Biochemist: The target is the alkyl hydroperoxide reductase AhpD from Coxiella burnetii.

Target sequence: MLQTYKDQLPDYAKDLKLNLTQVLSESPSSELSNQQITGVALAVAYATRNRQLIELIFQKAEAELDESTLQAIKAAASIMAMNNIYYRFVHLVKDSEYQRLPANLRMNIIANPGIDKKDFELYSLAVSAINGCGLCIDAHANTLIKAGFSKHSIQHVIRIAAVLNGLAQVSIIENKT

Starting minibinder sequence: MRKRYTIREMRERLEELMKRVFSDPSVPEDVKDIAAFALYTHMMLSILIGDDDAESPEVVLDAYEEVLRLLQ

The predicted pose of the binder on its target:
């Protein structure tokens, strides 16, 4: 359970423990619903590739989210893992000829994720942040702004990603399986 | 004579195309794959170029035209 996990965190992770409570809560400045916060947290957990964190967040997500949402979160984490590599390459490589080449990669799930596209976009932003694709981060954030999310909501997505990434690091340091 | 679009114009065309393609279950999966690639790549390259009045990249135009050809 989440409280037991927090109670077992080492003293050096005290800031992350306190941050975890805050980022998983709705706030007056953020438009994210509790379901959106939980979905982002699960997408991030998958992106960290940490089994302890995935199991922890999945238990919460399984209780709160329907099956189509759970499947879409898995899809976002997986397809962005692919696309974050490809489009980061297109962004960083100096020879602009690569921008003119077709990717020859299938990415249909992004266009038809089986849930509200705004939610899929939130997950995609969060996963892109973990994977470090600057172009992808900027594109997904821009799409969310155009869809009506505030900058505070986008910052909230990123705060969830940042805190959970730190906790995934703690898990590896403490040799958890 | 090949019609050219700005990034802004191509965005509008791709949004219309996505509604047509993904609302129709009779559209073959290969056509949907090309449309999804065009949409996502347009999104990425429009940010990279950063000027909606610039000419849309040929790779996006090629994919858009191919989808239109396959929908005939």
């Amino acid at each position: 359970m989440l409280q037991t996990y927090k109670d077992q965190l080492p003293d050096y992770a005290k800031d992350l423990k306190l941050n975890l409570t805050q980022v998983l809560s709705e706030s007056p400045s953020s438009e994210l619903s509790n379901q959106q916060i939980t979905g982002v947290a699960l997408a991030v957990a998958y992106a960290t590739r940490n089994r302890q964190l995935i199991e922890l967040i999945f238990q919460k997500a399984e209780a709160e989210l329907d099956e189509s949402t759970l499947q879409a979160i898995k899809a976002a984490a997986s397809i962005m893992a692919m696309n974050n590599i490809y489009y980061r390459f297109v962004h960083l490589v100096k020879d602009s000829e690569y921008q003119r080449l077709p990717a020859n990669l299938r990415m249909n799930i992004i266009a038809n994720p089986g849930i509200d596209k705004k939610d899929f976009e939130l997950y995609s932003l969060a996963v892109s942040a973990i994977n470090g694709c600057g172009l992808c981060i900027d594109a997904h954030a821009n799409t969310l702004i155009k869809a009506g999310f505030s900058k505070h909501s986008i910052q909230h997505v990123i705060r969830i990603a940042a805190v959970l990434n730190g906790l995934a690091q703690v898990s590896i340091i403490e040799n958890k399986t | 004579m090949r019609k050219r679009y700005t990034i802004r114009e191509m965005r509008e065309r791709l949004e219309e195309l996505m509604k047509r393609v993904f609302s129709d279950p009779s559209v073959p999966e290969d056509v949907k794959d090309i449309a999804a690639f065009a949409l996502y790549t347009h999104m990425m390259l429009s940010i990279l170029i950063g000027d909606d009045d610039a000419e849309s990249p040929e790779v996006v135009l090629d994919a858009y035209e191919e989808v239109l050809r396959l929908l005939q």

Structural biologist: Every structure and effect here is computed, with nothing measured in a lab.

Biochemist: With the starting binder as the reference, is the effect of K32H on affinity positive, negative or null? Binder K32 only grazes target N108.

Structural biologist: Negative, by prediction. Histidine also grazes N108, but nearby contacts shift: binder E29 loses its hydrogen bond to target N108, and binder D33 trades packing against target R106 for N108. That rearrangement may be the cost.

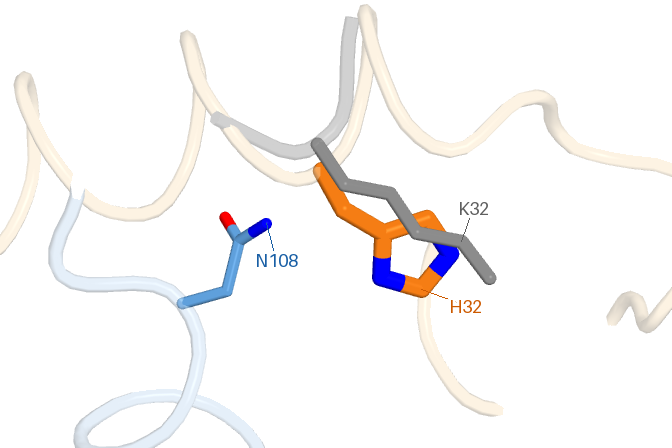
Binder K32H beside target N108, with the old side chain gray, the new one orange and target residues blue. Here and below, any dashes link polar atoms that lie close in one sampled model; only those that persist from model to model count as bonds in the text.

Biochemist: Does M44I gain binding? This methionine, on the binder's second helix, rests against target Y87, L135, C136 and A139.

Structural biologist: No, it is predicted to be neutral. Isoleucine keeps all but A139, while binder M43 and L48 pick up target H140 and L135, respectively. A similarly sized hydrophobic residue seems adequate, though the reference stays.

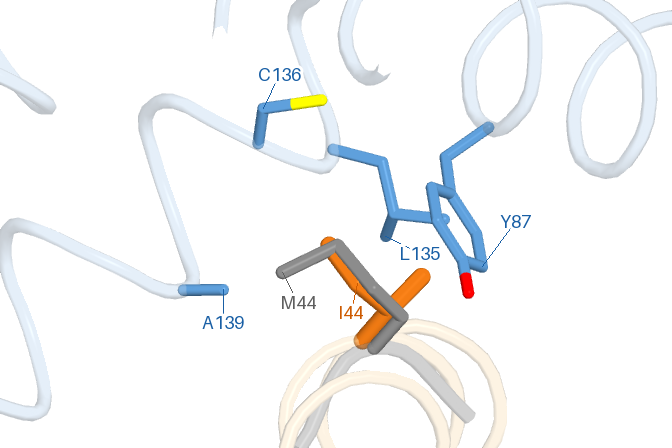
Binder M44I among target Y87, L135, C136 and A139.

Biochemist: Is Y40F worth making for tighter binding? Binder Y40 nestles among target M80, N83, Y87, M107, I110 and H140, hydrogen-bonding to the histidine.

Structural biologist: Probably not; modelled binding is about unchanged. Phenylalanine gives up the hydrogen bond but keeps those neighbours, suggesting that the ring matters more than its hydroxyl.

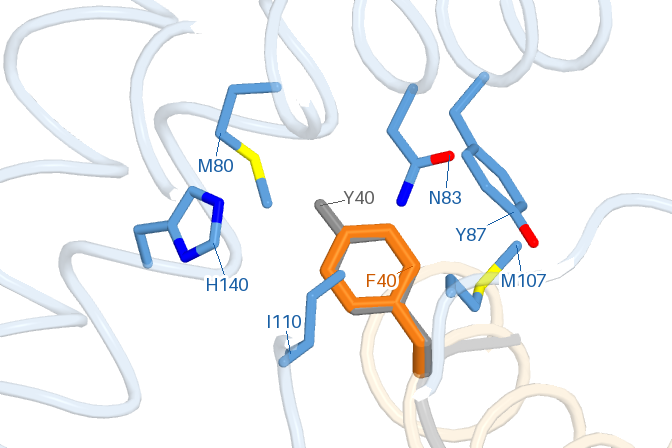
Binder Y40F among target M80, N83, Y87, M107, I110 and H140.

Biochemist: Should R11D/F22G raise affinity? On the binder's first helix, R11 sits near the like-charged target K146, and F22 covers target N108, A111 and N112.

Structural biologist: No real change is expected. The aspartate hardly reaches K146, and the glycine backbone hydrogen-bonds to N112. Either both original side chains matter little, or relief of repulsion offsets lost packing.

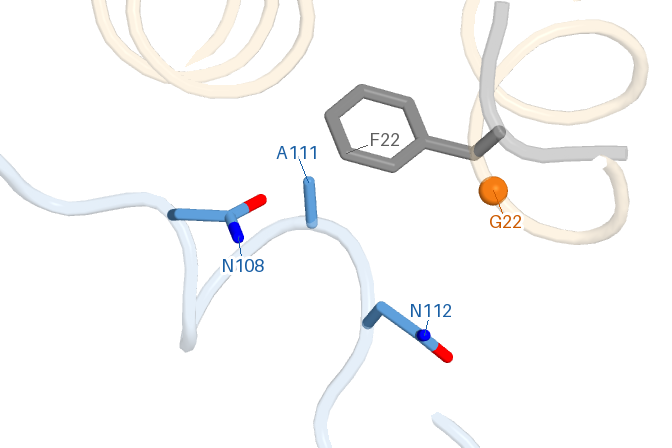
Binder F22G beside target N108, A111 and N112.

Biochemist: Which way does D33E move affinity? Binder D33, on the second helix, lies against target R106, forms a salt bridge with it and hydrogen-bonds to target N108.

Structural biologist: Sharply down, in the prediction. The mutant has no reliable docked arrangement, so its contacts can't be read. Since the charge is conserved, the extra length is the likely problem.

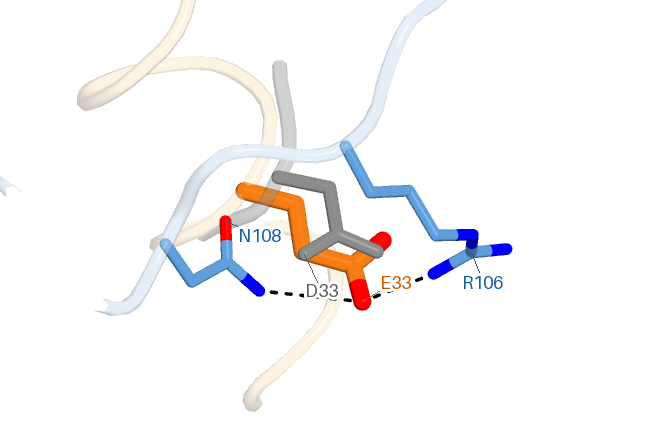
Binder D33E with target R106 and N108.

Biochemist: Does F37E count as a gain of binding? Binder F37 leans from the second helix onto P102 and A103 in a target loop.

Structural biologist: Yes, a large predicted gain, and this mutant becomes the reference. Glutamate hydrogen-bonds to the backbone of target A103 and N104 and lies against A103 and M107. A carboxylate can accept hydrogen bonds from backbone amides, which probably suits this loop better than a nonpolar ring.

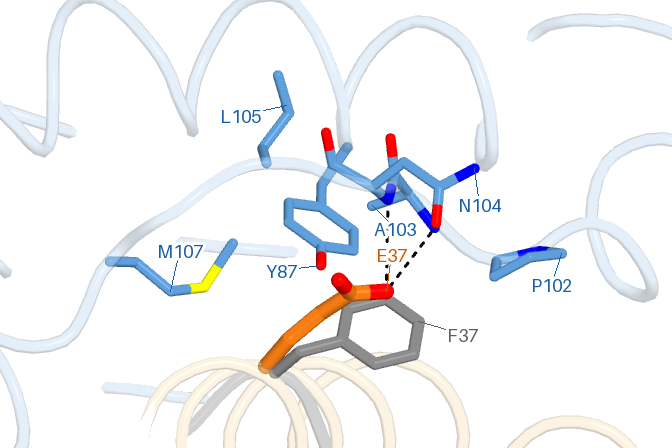
Binder F37E with target Y87, P102, A103, N104, L105 and M107.

Biochemist: Is M44Y worth synthesizing on that background? The methionine still meets target Y87, L135, C136 and A139.

Structural biologist: No, it is predicted to bind worse. Tyrosine gains a hydrogen bond to target H140 but leaves L135, and binder Y40 loses target M80 and N83. The added ring may crowd Y40 out of position.

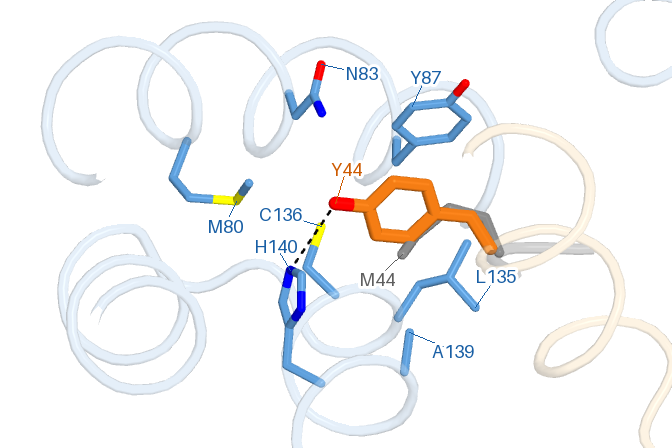
Binder M44Y with target M80, N83, Y87, L135, C136, A139 and H140.

Biochemist: Would you expect higher affinity from E37S, replacing the glutamate that holds the backbone of target A103 and N104?

Structural biologist: No, a decrease is expected. Serine only brushes target A103, L105 and M107. Although polar, it appears too short to make those backbone hydrogen bonds.

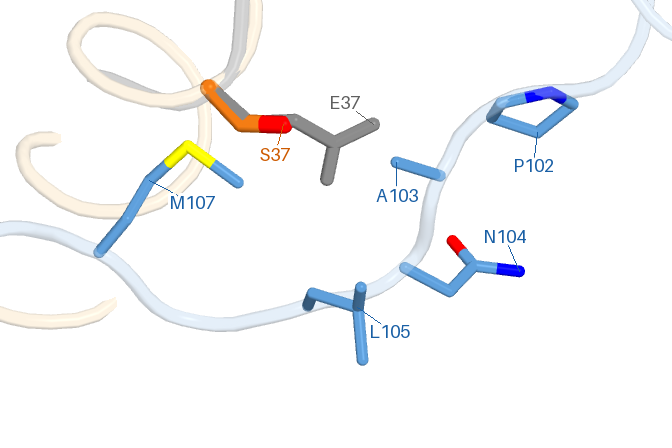
Binder E37S beside target P102, A103, N104, L105 and M107.

Biochemist: Is K32Y/Y40V positive, negative or null for affinity? Binder K32 skims target N108, while binder Y40 occupies the pocket around target Y87 and H140.

Structural biologist: The computed effect is negative. The new tyrosine settles against N108, but valine keeps only target Y87, M107 and I110, and binder T41 loses its hydrogen bond to Y87. An underfilled pocket is plausible, though neither substitution is tested alone.

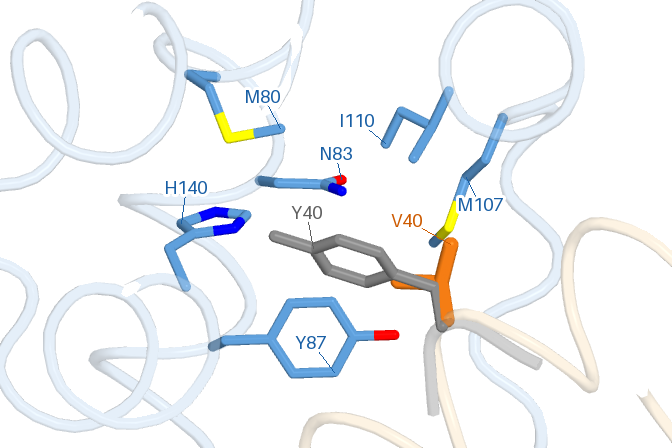
Binder Y40V among target M80, N83, Y87, M107, I110 and H140.

Biochemist: Is E37W a gain-of-binding mutant? Besides its backbone bonds, the glutamate touches target A103 and M107.

Structural biologist: No, it loses predicted binding. Tryptophan spreads over target P102, A103, N104 and M107 without those hydrogen bonds. As with phenylalanine, covering the loop seems a poor substitute for bonding to it.

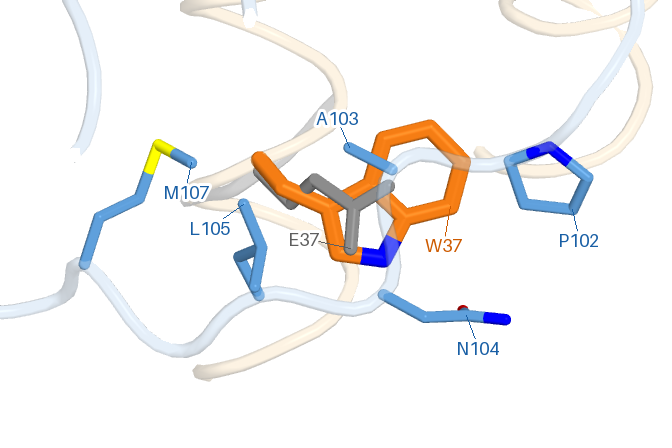
Binder E37W beside target P102, A103, N104, L105 and M107.

Biochemist: Would you make M44I/V59I for tighter binding? Binder M44 sits on the target patch around C136, and V59, on the binder's third helix, meets target R100 and P102.

Structural biologist: No, modelled binding is weaker. Binder I44 again lacks target A139, while I59 adds target L101. Elsewhere, binder E29 loses its bond to target N108, and binder I47 leaves target N142. M44I alone is neutral in the starting binder, so V59I or the combination may be responsible.

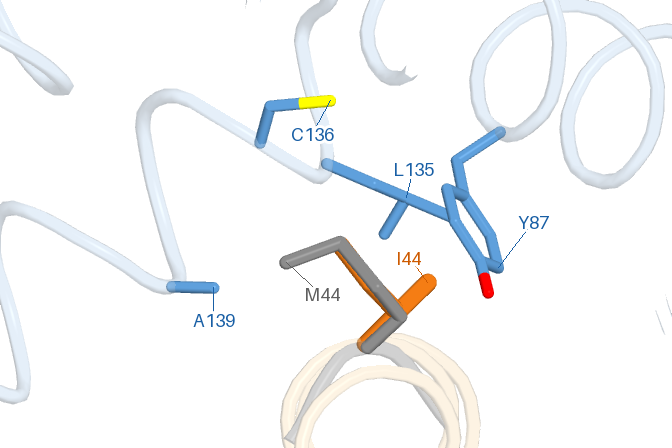
Binder M44I with target Y87, L135, C136 and A139.

Biochemist: Is I47S expected to increase affinity? Binder I47 lies along a target helix, against L135, D138, A139 and N142.

Structural biologist: No, it is expected to stay about level. Serine still touches target A139 and hydrogen-bonds to its backbone and to D138. These polar contacts may compensate for the lost packing.

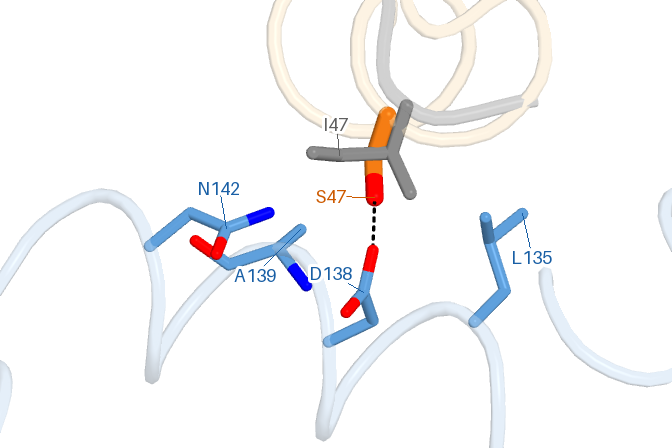
Binder I47S beside target L135, D138, A139 and N142.

Biochemist: Does E37V/T41W help affinity, hurt it or neither? Binder E37 bonds to the target loop backbone, and binder T41 to target Y87.

Structural biologist: It is predicted to hurt greatly, leaving no trustworthy model of the complex. Valine's side chain cannot hydrogen-bond, and tryptophan may be too bulky beside Y87, but their effects can't be separated.

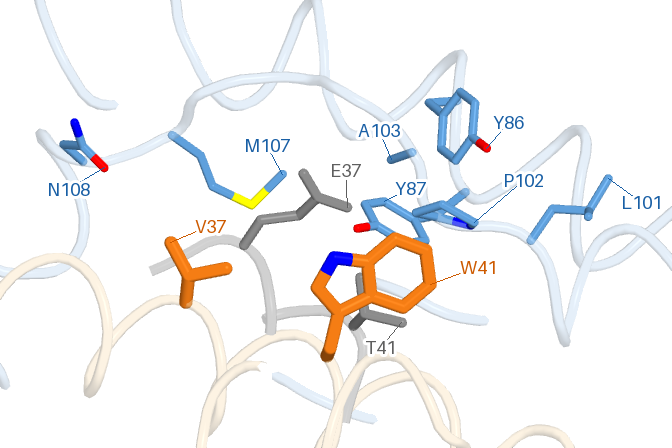
Binder E37V/T41W with target Y86, Y87, L101, P102, A103, M107 and N108.

Biochemist: Does D33S/A63L gain binding? Binder D33 engages target R106 and N108, while A63, on the binder's third helix, makes no consistent contact.

Structural biologist: Yes, a slight gain is predicted, and both substitutions join the reference. Binder S33 hydrogen-bonds through its backbone to target N108, and L63 lightly touches target P102. Binder A36 and V59 also gain target M107 and L101, respectively. The binder may fit the loop more closely, but neither substitution can be credited alone.

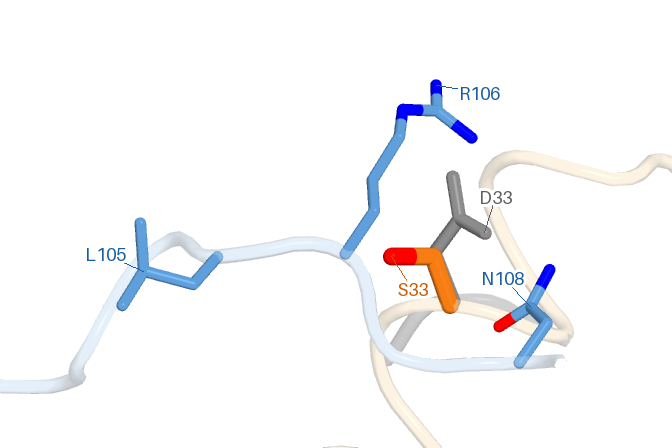
Binder D33S beside target L105, R106 and N108.

Biochemist: Is M18N worth making? M18, on the binder's first helix, rests against target A111 in this reference.

Structural biologist: Likely so, for a slight predicted gain, and it becomes the reference. Asparagine scarcely reaches A111, so local contacts don't explain the result. Farther away, binder L48 gains target H91 and L135, and binder D52 forms a salt bridge with target K146, perhaps through a small shift in docking.

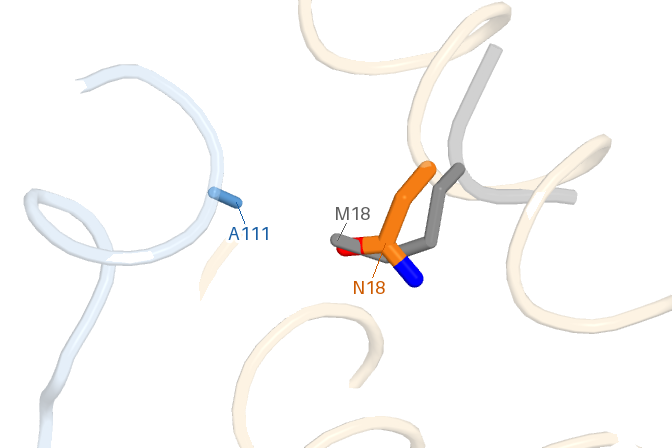
Binder M18N beside target A111.

Biochemist: Should Y40F/I47E bind more tightly? Binder Y40 still bonds to target H140 in its pocket, and I47 touches target L135, D138, A139 and N142.

Structural biologist: No, little change is expected. Phenylalanine again preserves the pocket packing. Glutamate keeps target L135, D138 and A139 despite sharing the charge of D138, suggesting that binder position 47 is tolerant.

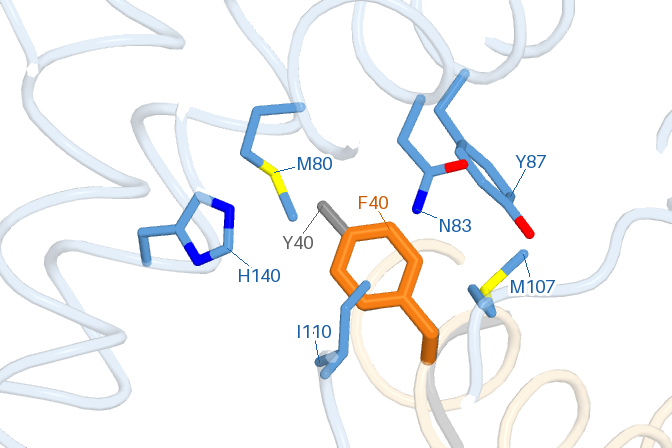
Binder Y40F with target M80, N83, Y87, M107, I110 and H140.

Biochemist: Is S33E/Y40F positive, negative or null? Binder S33 touches target R106 and bonds through its backbone to N108, while binder Y40 fills its usual pocket.

Structural biologist: Strongly negative, by prediction. Phenylalanine keeps its packing, and glutamate forms a salt bridge with R106. However, binder D30 and D52 lose their salt bridges to target R106 and K146, and binder A36 leaves target M107. Given the results for Y40F and D33E alone, glutamate at 33 is the likelier cause.

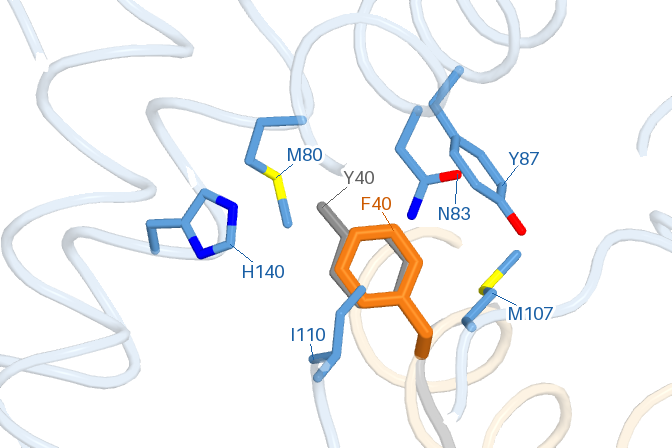
Binder Y40F surrounded by target M80, N83, Y87, M107, I110 and H140.

Biochemist: Which design comes out best overall?

Structural biologist: The one carrying M18N/D33S/F37E/A63L, predicted to bind far better than the start, with F37E the largest step.

Its sequence: MRKRYTIREMRERLEELNKRVFSDPSVPEDVKSIAAEALYTHMMLSILIGDDDAESPEVVLDLYEEVLRLLQ

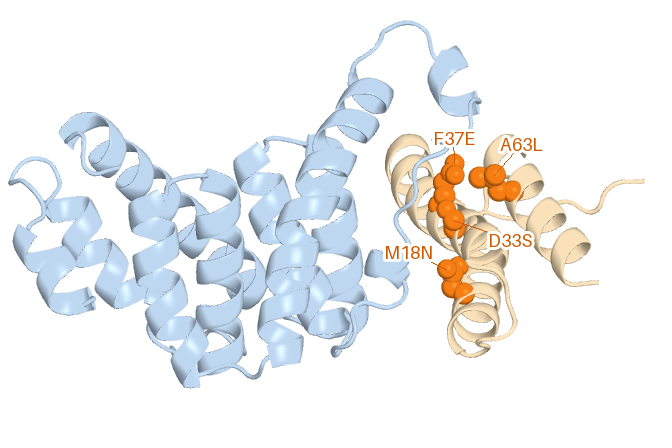
The whole complex, with the target pale blue, the binder pale orange and the M18N/D33S/F37E/A63L side chains as orange spheres.

Biochemist: So what does this target want from a binder?

Structural biologist: The predictions favor an interface carried by the binder's second helix. They prefer glutamate at 37, bonding to the backbone of target A103 and N104, and an aromatic ring at 40, either tyrosine or phenylalanine, in the pocket by target Y87 and H140. Binder position 44 suits a medium-sized hydrophobic residue such as methionine, and 33 a short side chain, serine or aspartate, beside target R106 and N108. Position 47 accepts varied chemistry.

Around that core, the favored design keeps binder T41 bonded to target Y87, binder V59 and L63 against target P102, and binder D30 and D52 paired with target R106 and K146.

In the binder, the predictions argue against glutamate at 33, serine or aromatic rings at 37, tyrosine at 44 and histidine at 32. They also disfavor K32Y/Y40V, M44I/V59I and especially E37V/T41W, each judged as a pair.